# Designing a minibinder against a Brocadia amidase

The target is N-acetylmuramoyl-L-alanine amidase from Brocadia.

Target sequence: MESQLDRYSVRDWKYIVIHHSASASGCAAEFDRFHRVKRGWENGLGYHFVIGNGNGSGDGQVEIGNRWVKQIDGAHAGVQEYNHYGIGICLVGNFNGSYPTAAQMASLSALVDYLQERCRIPSENIIMHRHFRETECPGRNFPYYKLLAKTARW

Starting binder: MSSSFFEDEEFTPEELLRAAKIQLKFLNRQIKKFKKSKGKSNLKKEIKVLKKHVEEIKIVIKELKKLN

This is the structural model for those sequences.
Amino acid sequence: MESQLDRYSVRDWKYIVIHHSASASGCAAEFDRFHRVKRGWENGLGYHFVIGNGNGSGDGQVEIGNRWVKQIDGAHAGVQEYNHYGIGICLVGNFNGSYPTAAQMASLSALVDYLQERCRIPSENIIMHRHFRETECPGRNFPYYKLLAKTARW
Amino acid sequence: MSSSFFEDEEFTPEELLRAAKIQLKFLNRQIKKFKKSKGKSNLKKEIKVLKKHVEEIKIVIKELKKLN
Repeated sequence: MESQLDRYSVRDWKYIVIHHSASASGCAAEFDRFHRVKRGWENGLGYHFVIGNGNGSGDGQVEIGNRWVKQIDGAHAGVQEYNHYGIGICLVGNFNGSYPTAAQMASLSALVDYLQERCRIPSENIIMHRHFRETECPGRNFPYYKLLAKTARW
Repeated sequence: MSSSFFEDEEFTPEELLRAAKIQLKFLNRQIKKFKKSKGKSNLKKEIKVLKKHVEEIKIVIKELKKLN
């Protein structure tokens, strides 16, 4: 993972924002198509990363979005501050009715560790979408405090 | 068998409490930031959401402290 990501200079990112797709299946390419075609977003996929659940993408597979490659704003948060400074990570799944897979959580933890170190993001800035928007995203079953406990090294 | 986030882990109440306090710090800082921003009424919904989560995290912190 680190070698794939080290090819890019990074801008001043301040947050990591966790989302779910609210769908049982999917992948970055499918979500990119929906964002480009159905929502008319010229830059496509609104998230910077997508982590698959084995249904339409590999279980725990980390897919790098074009907005990360280009180091541009996300279209994931609905609040300018978090689109502009927030790295959007989407896990495939609907975690109101299910749980992230073990592979998804392992990949998420590794990706968050990498991004925290690369971008110097403190653990209090690893946040869920629902912390600042009126939404259930990333689902009631997302194990936020366990994630944060594993990454609490800043 | 691949290592799993859930299989690695029973977190202690102390570890979970630290994580909860970190999140409370974020919520309070964002409320302060949004209250200071120009056009406060434009961020009124966001402040309300943040305040709701402050009350929720305070409950989590209280319950975790009982386990110590």

Nothing here is measured in a lab: structures and outcomes alike are computed predictions.

## The binder's helices and first connecting loop

Aspartate in place of binder Phe11, a loop residue whose contacts are unknown because the starting design has no reliable pose: keep or toss?

Result: Toss; predicted binding worsens. The candidate also lacks a reliable pose, so contacts cannot explain why.

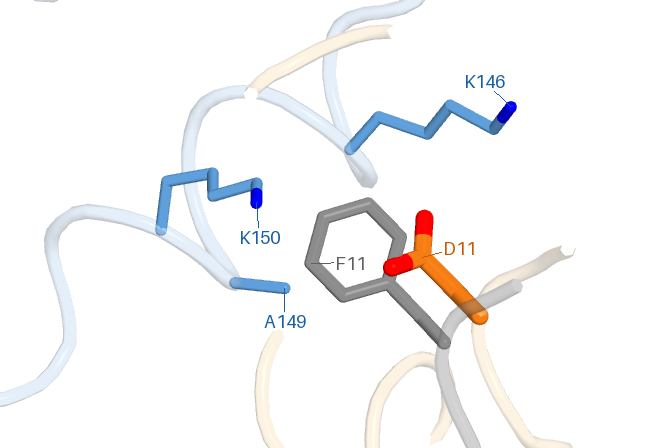
Aspartate in place of Phe11, with the old side chain gray, the new one orange, and target Lys146, Ala149 and Lys150 blue. Throughout, dashed lines are the polar contacts of just the one model drawn; the discussion ignores those that don't recur across predictions.

If glycine in place of Ala20, in the binder's still unplaced second helix, were the only difference from the parent sequence, would binding remain the same?

Result: Yes, it is predicted to. The pose remains uncertain, and alanine stays.

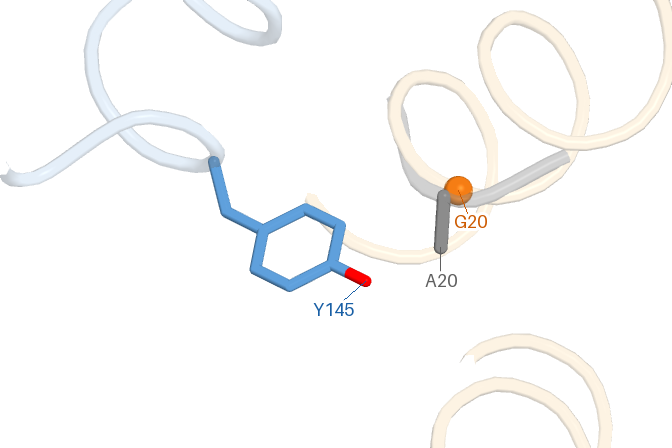
Glycine in place of Ala20, with target Tyr145.

How would you describe the impact of valine in place of Ser3 and aspartate in place of Glu15, two binder positions without known partners?

Result: Negligible for predicted binding. No trustworthy pose emerges, and neither change is kept.

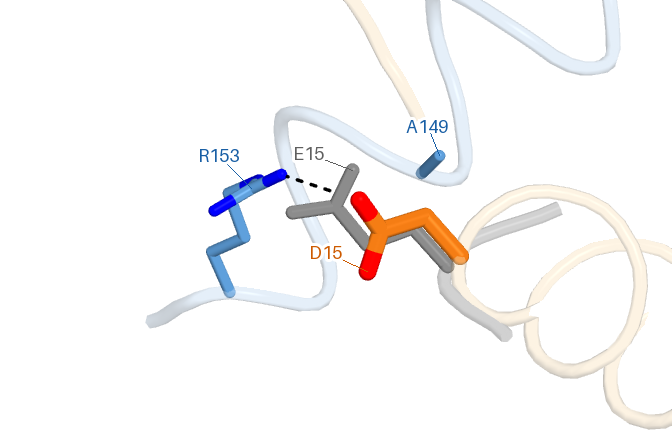
Aspartate in place of Glu15, with target Ala149 and Arg153.

Does threonine in place of Glu46, a third-helix residue with no established contacts, make this a better binder?

Result: Yes, predicted binding improves, and this becomes the parent sequence. The binder now has a defined pose, with Thr46 just grazing target Val79 and Phe132. Such faint contact explains little; removing glutamate's charge or length may matter more.

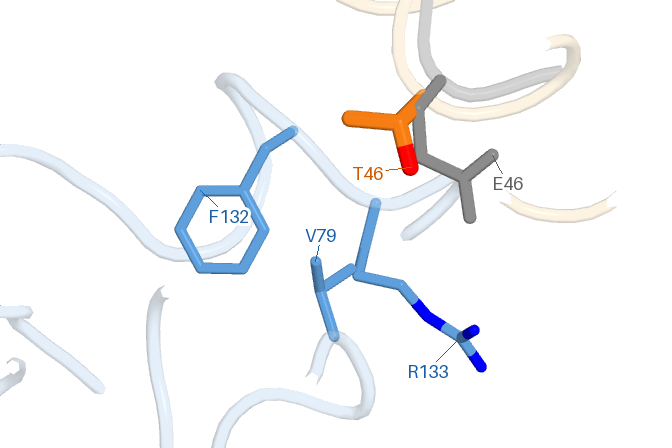
Threonine in place of Glu46, with target Val79, Phe132 and Arg133.

## The binder's first helix and the surface around target His131 and Phe132

Binder Phe5 rests on target Ala102 and Met105, while binder Leu27 brushes target His131. Methionine in place of Phe5 and arginine in place of Leu27: keep or toss?

Result: Toss; modelled binding worsens, and the pose becomes uncertain. Arginine's charge may be awkward at the interface, but either change could be responsible.

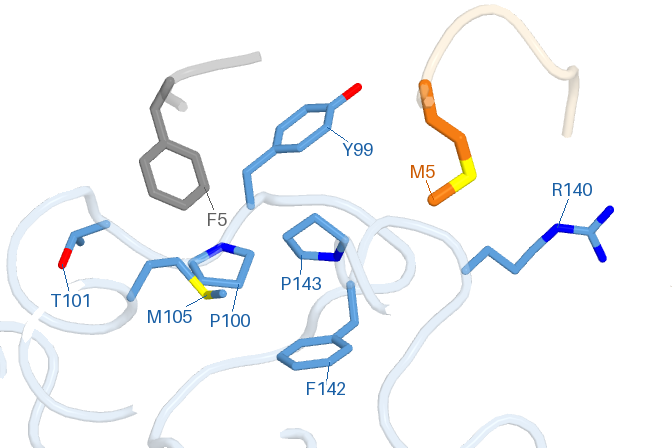
Methionine in place of Phe5, overlaid on the parent's pose, with target residues including Tyr99, Met105 and Pro143.

Binder Ser3 only grazes target Tyr99. With alanine in place of Ser3 as the sole change, would binding remain the same?

Result: Yes, according to the prediction, so serine stays. Alanine makes no lasting contact, suggesting that the hydroxyl contributes little.

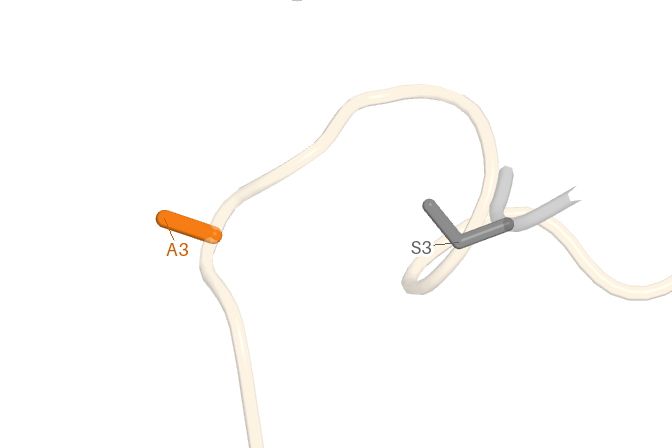
Alanine in place of Ser3, with the parent overlaid on the new pose and no target residue nearby.

Binder Phe26 lies against target Tyr15, Glu124, Asn125 and Ile127, and binder Leu50 against target Phe132. What is the impact of leucine in place of Phe26 together with phenylalanine in place of Leu50?

Result: Strongly negative for predicted binding, and the candidate is dropped. No dependable pose remains. Leucine may underfill the ring's site, or the new phenylalanine may crowd target Phe132.

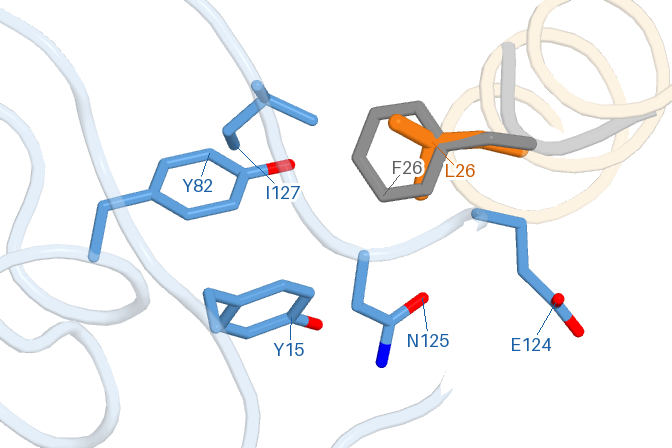
Leucine in place of Phe26, with target Tyr15, Tyr82, Glu124, Asn125 and Ile127.

Does tyrosine in place of Phe5, which sits on target Ala102 and Met105, make a better binder?

Result: No, predicted binding is about the same, and phenylalanine stays. Tyrosine holds no steady contact, so that packing appears dispensable.

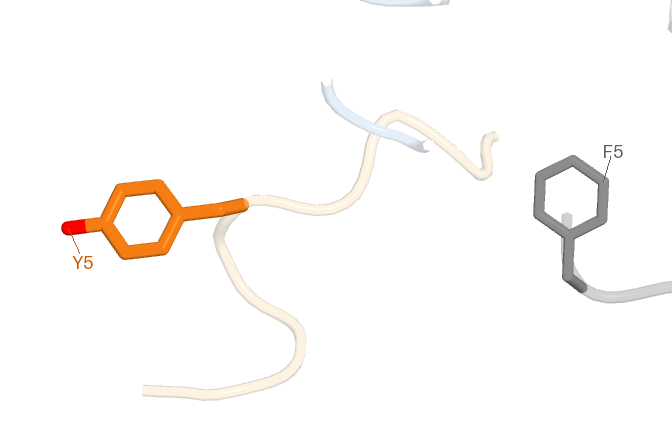
Tyrosine in place of Phe5, with the parent overlaid on the new pose and no target residue nearby.

## Around target Glu81 and Tyr82

Binder Phe34 leans on target Glu81 and Tyr82. Tyrosine in place of Phe34: keep or toss?

Result: Keep; computed binding improves. Tyr34 still packs against target Glu81 and now hydrogen-bonds to both residues, so its hydroxyl probably suits this polar patch. Elsewhere, binder Ile22 gains target Leu148, binder Gln23 shifts its hydrogen bond from target Tyr144 to Tyr145, and binder Phe26 loses target Asn125.

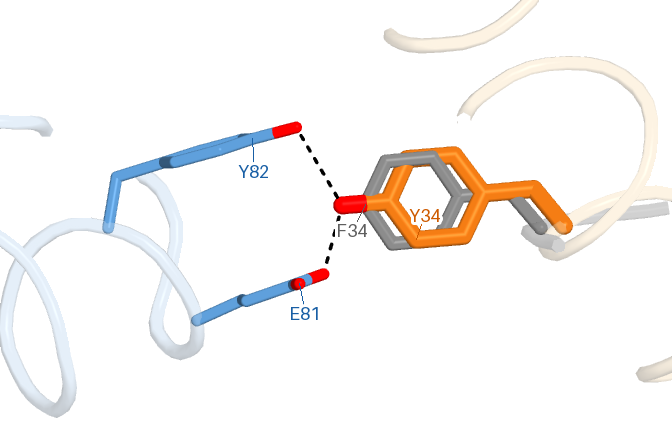
Tyrosine in place of Phe34, with target Glu81 and Tyr82.

Binder Gln30 hydrogen-bonds to target Tyr15 and Tyr82. If methionine in place of Gln30 were the only change, would binding hold steady?

Result: No, it is predicted to fall sharply, and glutamine stays. The binder no longer docks convincingly. Methionine has similar reach but lacks the amide, which is the likely trouble.

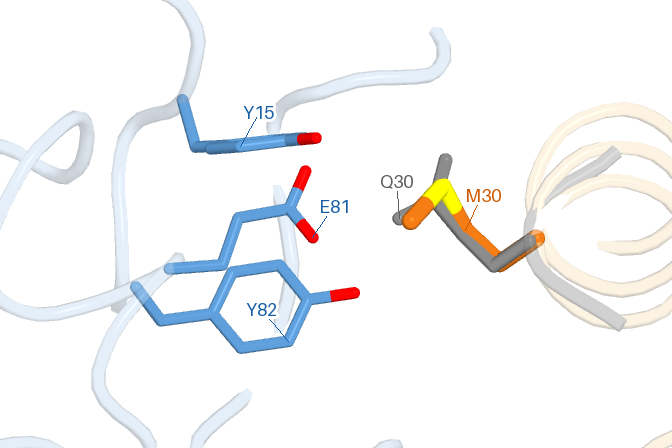
Methionine in place of Gln30, with target Tyr15, Glu81 and Tyr82.

How would you describe the impact of histidine in place of Tyr34, which hydrogen-bonds to target Glu81 and Tyr82?

Result: Negative for modelled binding, so tyrosine stays. Histidine retains the bond to target Tyr82 but only packs against Glu81, perhaps being too short to bond with both. Contacts also shift at binder Phe5 and Phe6, which clouds the explanation.

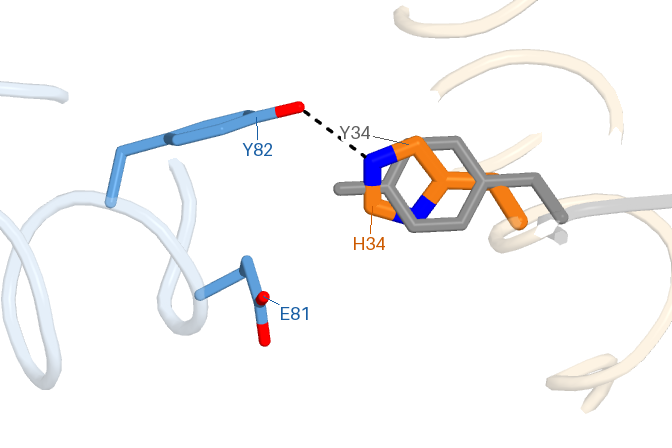
Histidine in place of Tyr34, with target Glu81 and Tyr82.

Binder Gln30 bridges target Tyr15 and Tyr82, while binder Thr46 skims target Val79 and Phe132. Do lysine in place of Gln30 and phenylalanine in place of Thr46 make a better binder?

Result: No, a far worse one by prediction, with no reliable pose, and both are discarded. Charged lysine cannot accept hydrogen bonds as an amide can, and phenylalanine may be too bulky; their effects cannot be separated.

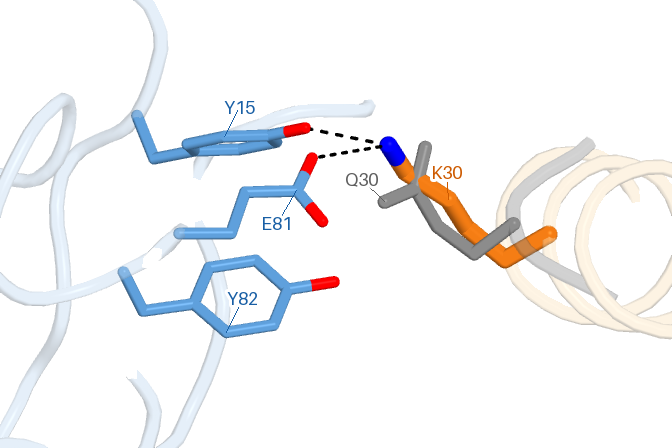
Lysine in place of Gln30, with target Tyr15, Glu81 and Tyr82.

## The binder's N-terminal region and the patch at target Tyr15

Binder Ser2 has no consistent partner on the target. Glycine in place of Ser2: keep or toss?

Result: Either; predicted binding is essentially unaffected, and serine stays. Glycine finds no partner either, so this position probably lies outside the interface.

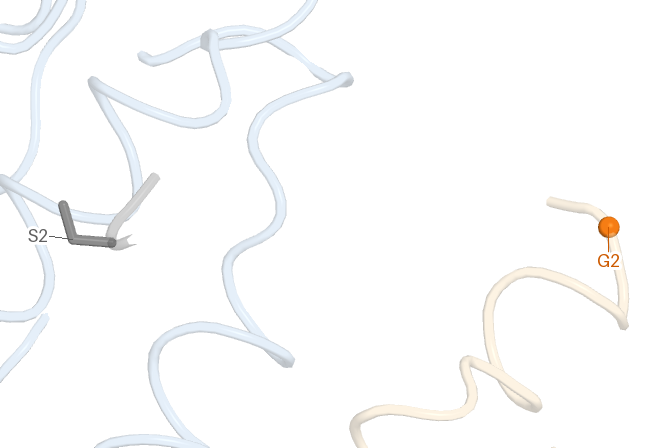
Glycine in place of Ser2, with the parent overlaid on the new pose and no target residue nearby.

If the only change were phenylalanine in place of Gln30, the partner of target Tyr15 and Tyr82, would binding remain the same?

Result: No, it is expected to drop steeply, and the candidate is set aside. Its pose is unresolved. A ring apparently cannot substitute for hydrogen bonds here, even beside two tyrosines.

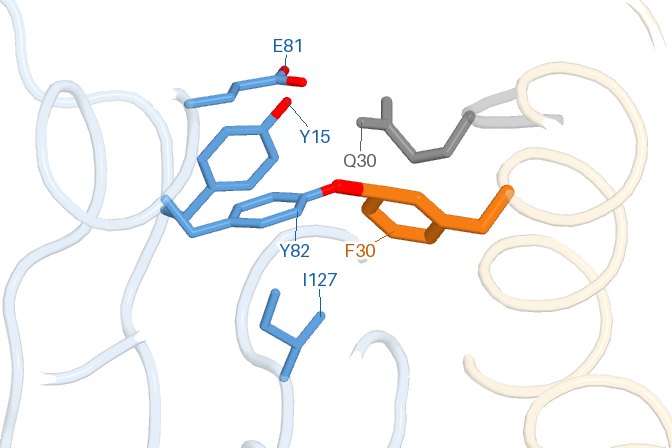
Phenylalanine in place of Gln30, with target Tyr15, Glu81, Tyr82 and Ile127.

Binder Ser3 now makes no steady target contact. What is the impact of phenylalanine in place of Ser3?

Result: Negligible for computed binding, so the parent sequence stands. Even this large ring gains no lasting contact, suggesting a tolerant position.

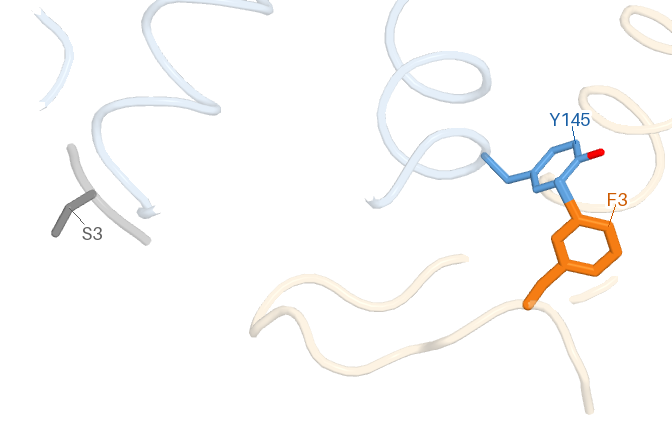
Phenylalanine in place of Ser3, with target Tyr145 and the parent overlaid on the new pose.

Binder Phe11 nestles against target Lys146, Ala149, Lys150 and Arg153; binder Phe26 meets target Tyr15, Tyr82, Glu124 and Ile127. Do leucine in place of Phe11 and glutamine in place of Phe26 improve the binder?

Result: No, predicted binding is far weaker, and neither is kept. The binder cannot be placed reliably. Losing two broad rings probably costs packing, though each one's share is unknown.

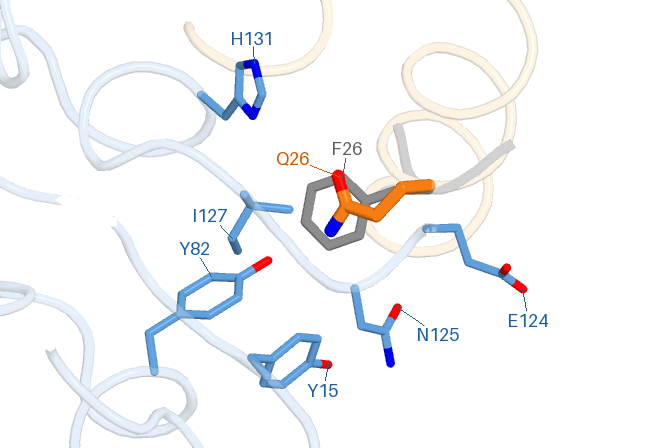
Glutamine in place of Phe26, with target residues including Tyr15, Tyr82, Glu124 and Ile127.

## Target Tyr145 and the binder's second and third helices

Binder Ala20 hardly reaches target Tyr145, while binder Ile57 packs against it. Isoleucine in place of Ala20 and alanine in place of Ile57: keep or toss?

Result: Keep both; modelled binding improves. Ala57 loses steady contact, but binder Ile20, Phe11 and Ala19 now pack against target Tyr145. Covering that ring better may outweigh the losses: binder Glu9's salt bridge to target Arg153, and Phe11's packing against target Lys150 and Arg153. Neither change earns the credit alone.

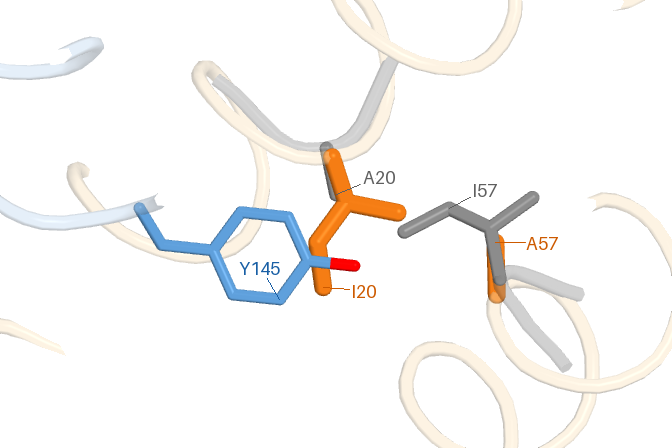
Isoleucine in place of Ala20 and alanine in place of Ile57, with target Tyr145.

Binder Ala19 sits against target Tyr145 and Leu148, and binder Val49 against target Phe132, Arg133 and Glu134. With isoleucine in place of Ala19 and phenylalanine in place of Val49, would binding remain the same?

Result: No, it is predicted to decrease greatly, so both are rejected. No credible pose survives. Both changes enlarge side chains already touching the target, making crowding at either site plausible.

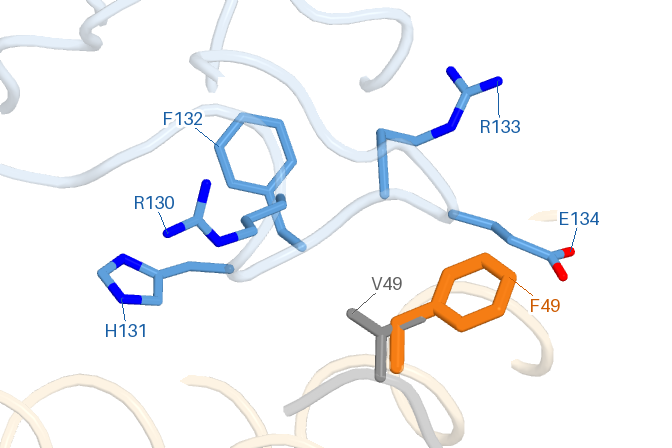
Phenylalanine in place of Val49, with target Arg130 through Glu134.

Binder Gln23 hydrogen-bonds to target His131 and Tyr145 and packs against Tyr144 and Tyr145; binder Ile59 has no steady partner. How would you describe the impact of asparagine in place of Gln23 and lysine in place of Ile59?

Result: Positive for predicted binding, and both are kept. Asn23 retains the packing and hydrogen-bonds to target Tyr144 instead, while Lys59 makes no lasting contact. Binder Glu10 gains a backbone hydrogen bond to target Arg153, and binder Phe11 regains target Lys150 and Arg153, though binder Phe11, Leu16 and Ala19 leave target Tyr145. The shorter amide may fit better, or lysine may suit an exposed position.

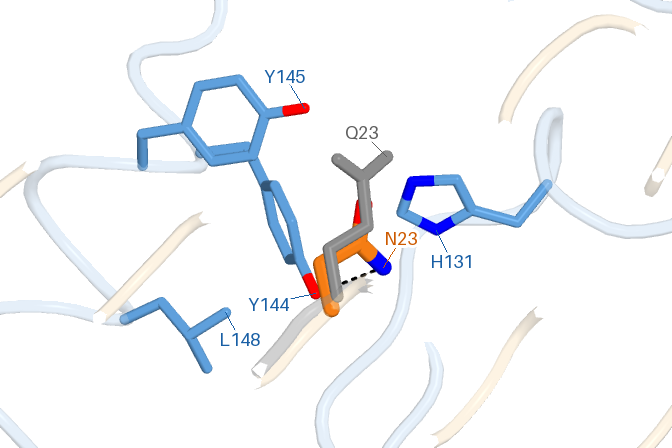
Asparagine in place of Gln23, with target His131, Tyr144, Tyr145 and Leu148.

## The whole interface

The best design carries Ile20, Asn23, Tyr34, Thr46, Ala57 and Lys59. Its interface is confidently modelled, and it is predicted to bind far better than the start.

Final binder: MSSSFFEDEEFTPEELLRAIKINLKFLNRQIKKYKKSKGKSNLKKTIKVLKKHVEEAKKVIKELKKLN

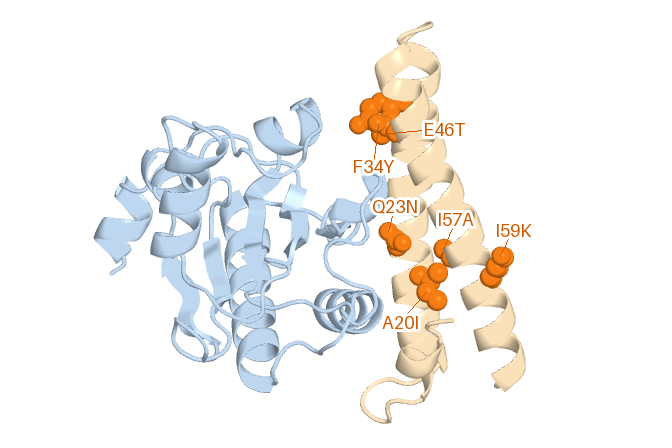
The final complex, with the target pale blue, the binder pale orange and side chains that differ from the start as orange spheres.

What does this target want? The predictions favor a second helix offering an amide at binder position 30 and tyrosine at 34, hydrogen-bonding within the target's Tyr15, Glu81 and Tyr82 cluster. They also favor threonine over glutamate at binder position 46, beside target Phe132, and phenylalanine over aspartate at 11, against the target helix bearing Ala149.

Paired changes give less certain support to the binder's aromatic Phe26, its compact Ala19, Val49 and Leu50, and its hydrophobic Ile20 and short amide Asn23 beside target Tyr145. In the final model, binder Asp8, Glu15, Lys25 and Lys33 add salt bridges to target Lys146, Arg153, Glu124 and Glu81, respectively.

The predictions show little to gain at binder positions 2 and 3. They argue against removing the amide at 30, giving up the rings at 11 and 26, or adding bulk where the binder already meets target Phe132 and Leu148.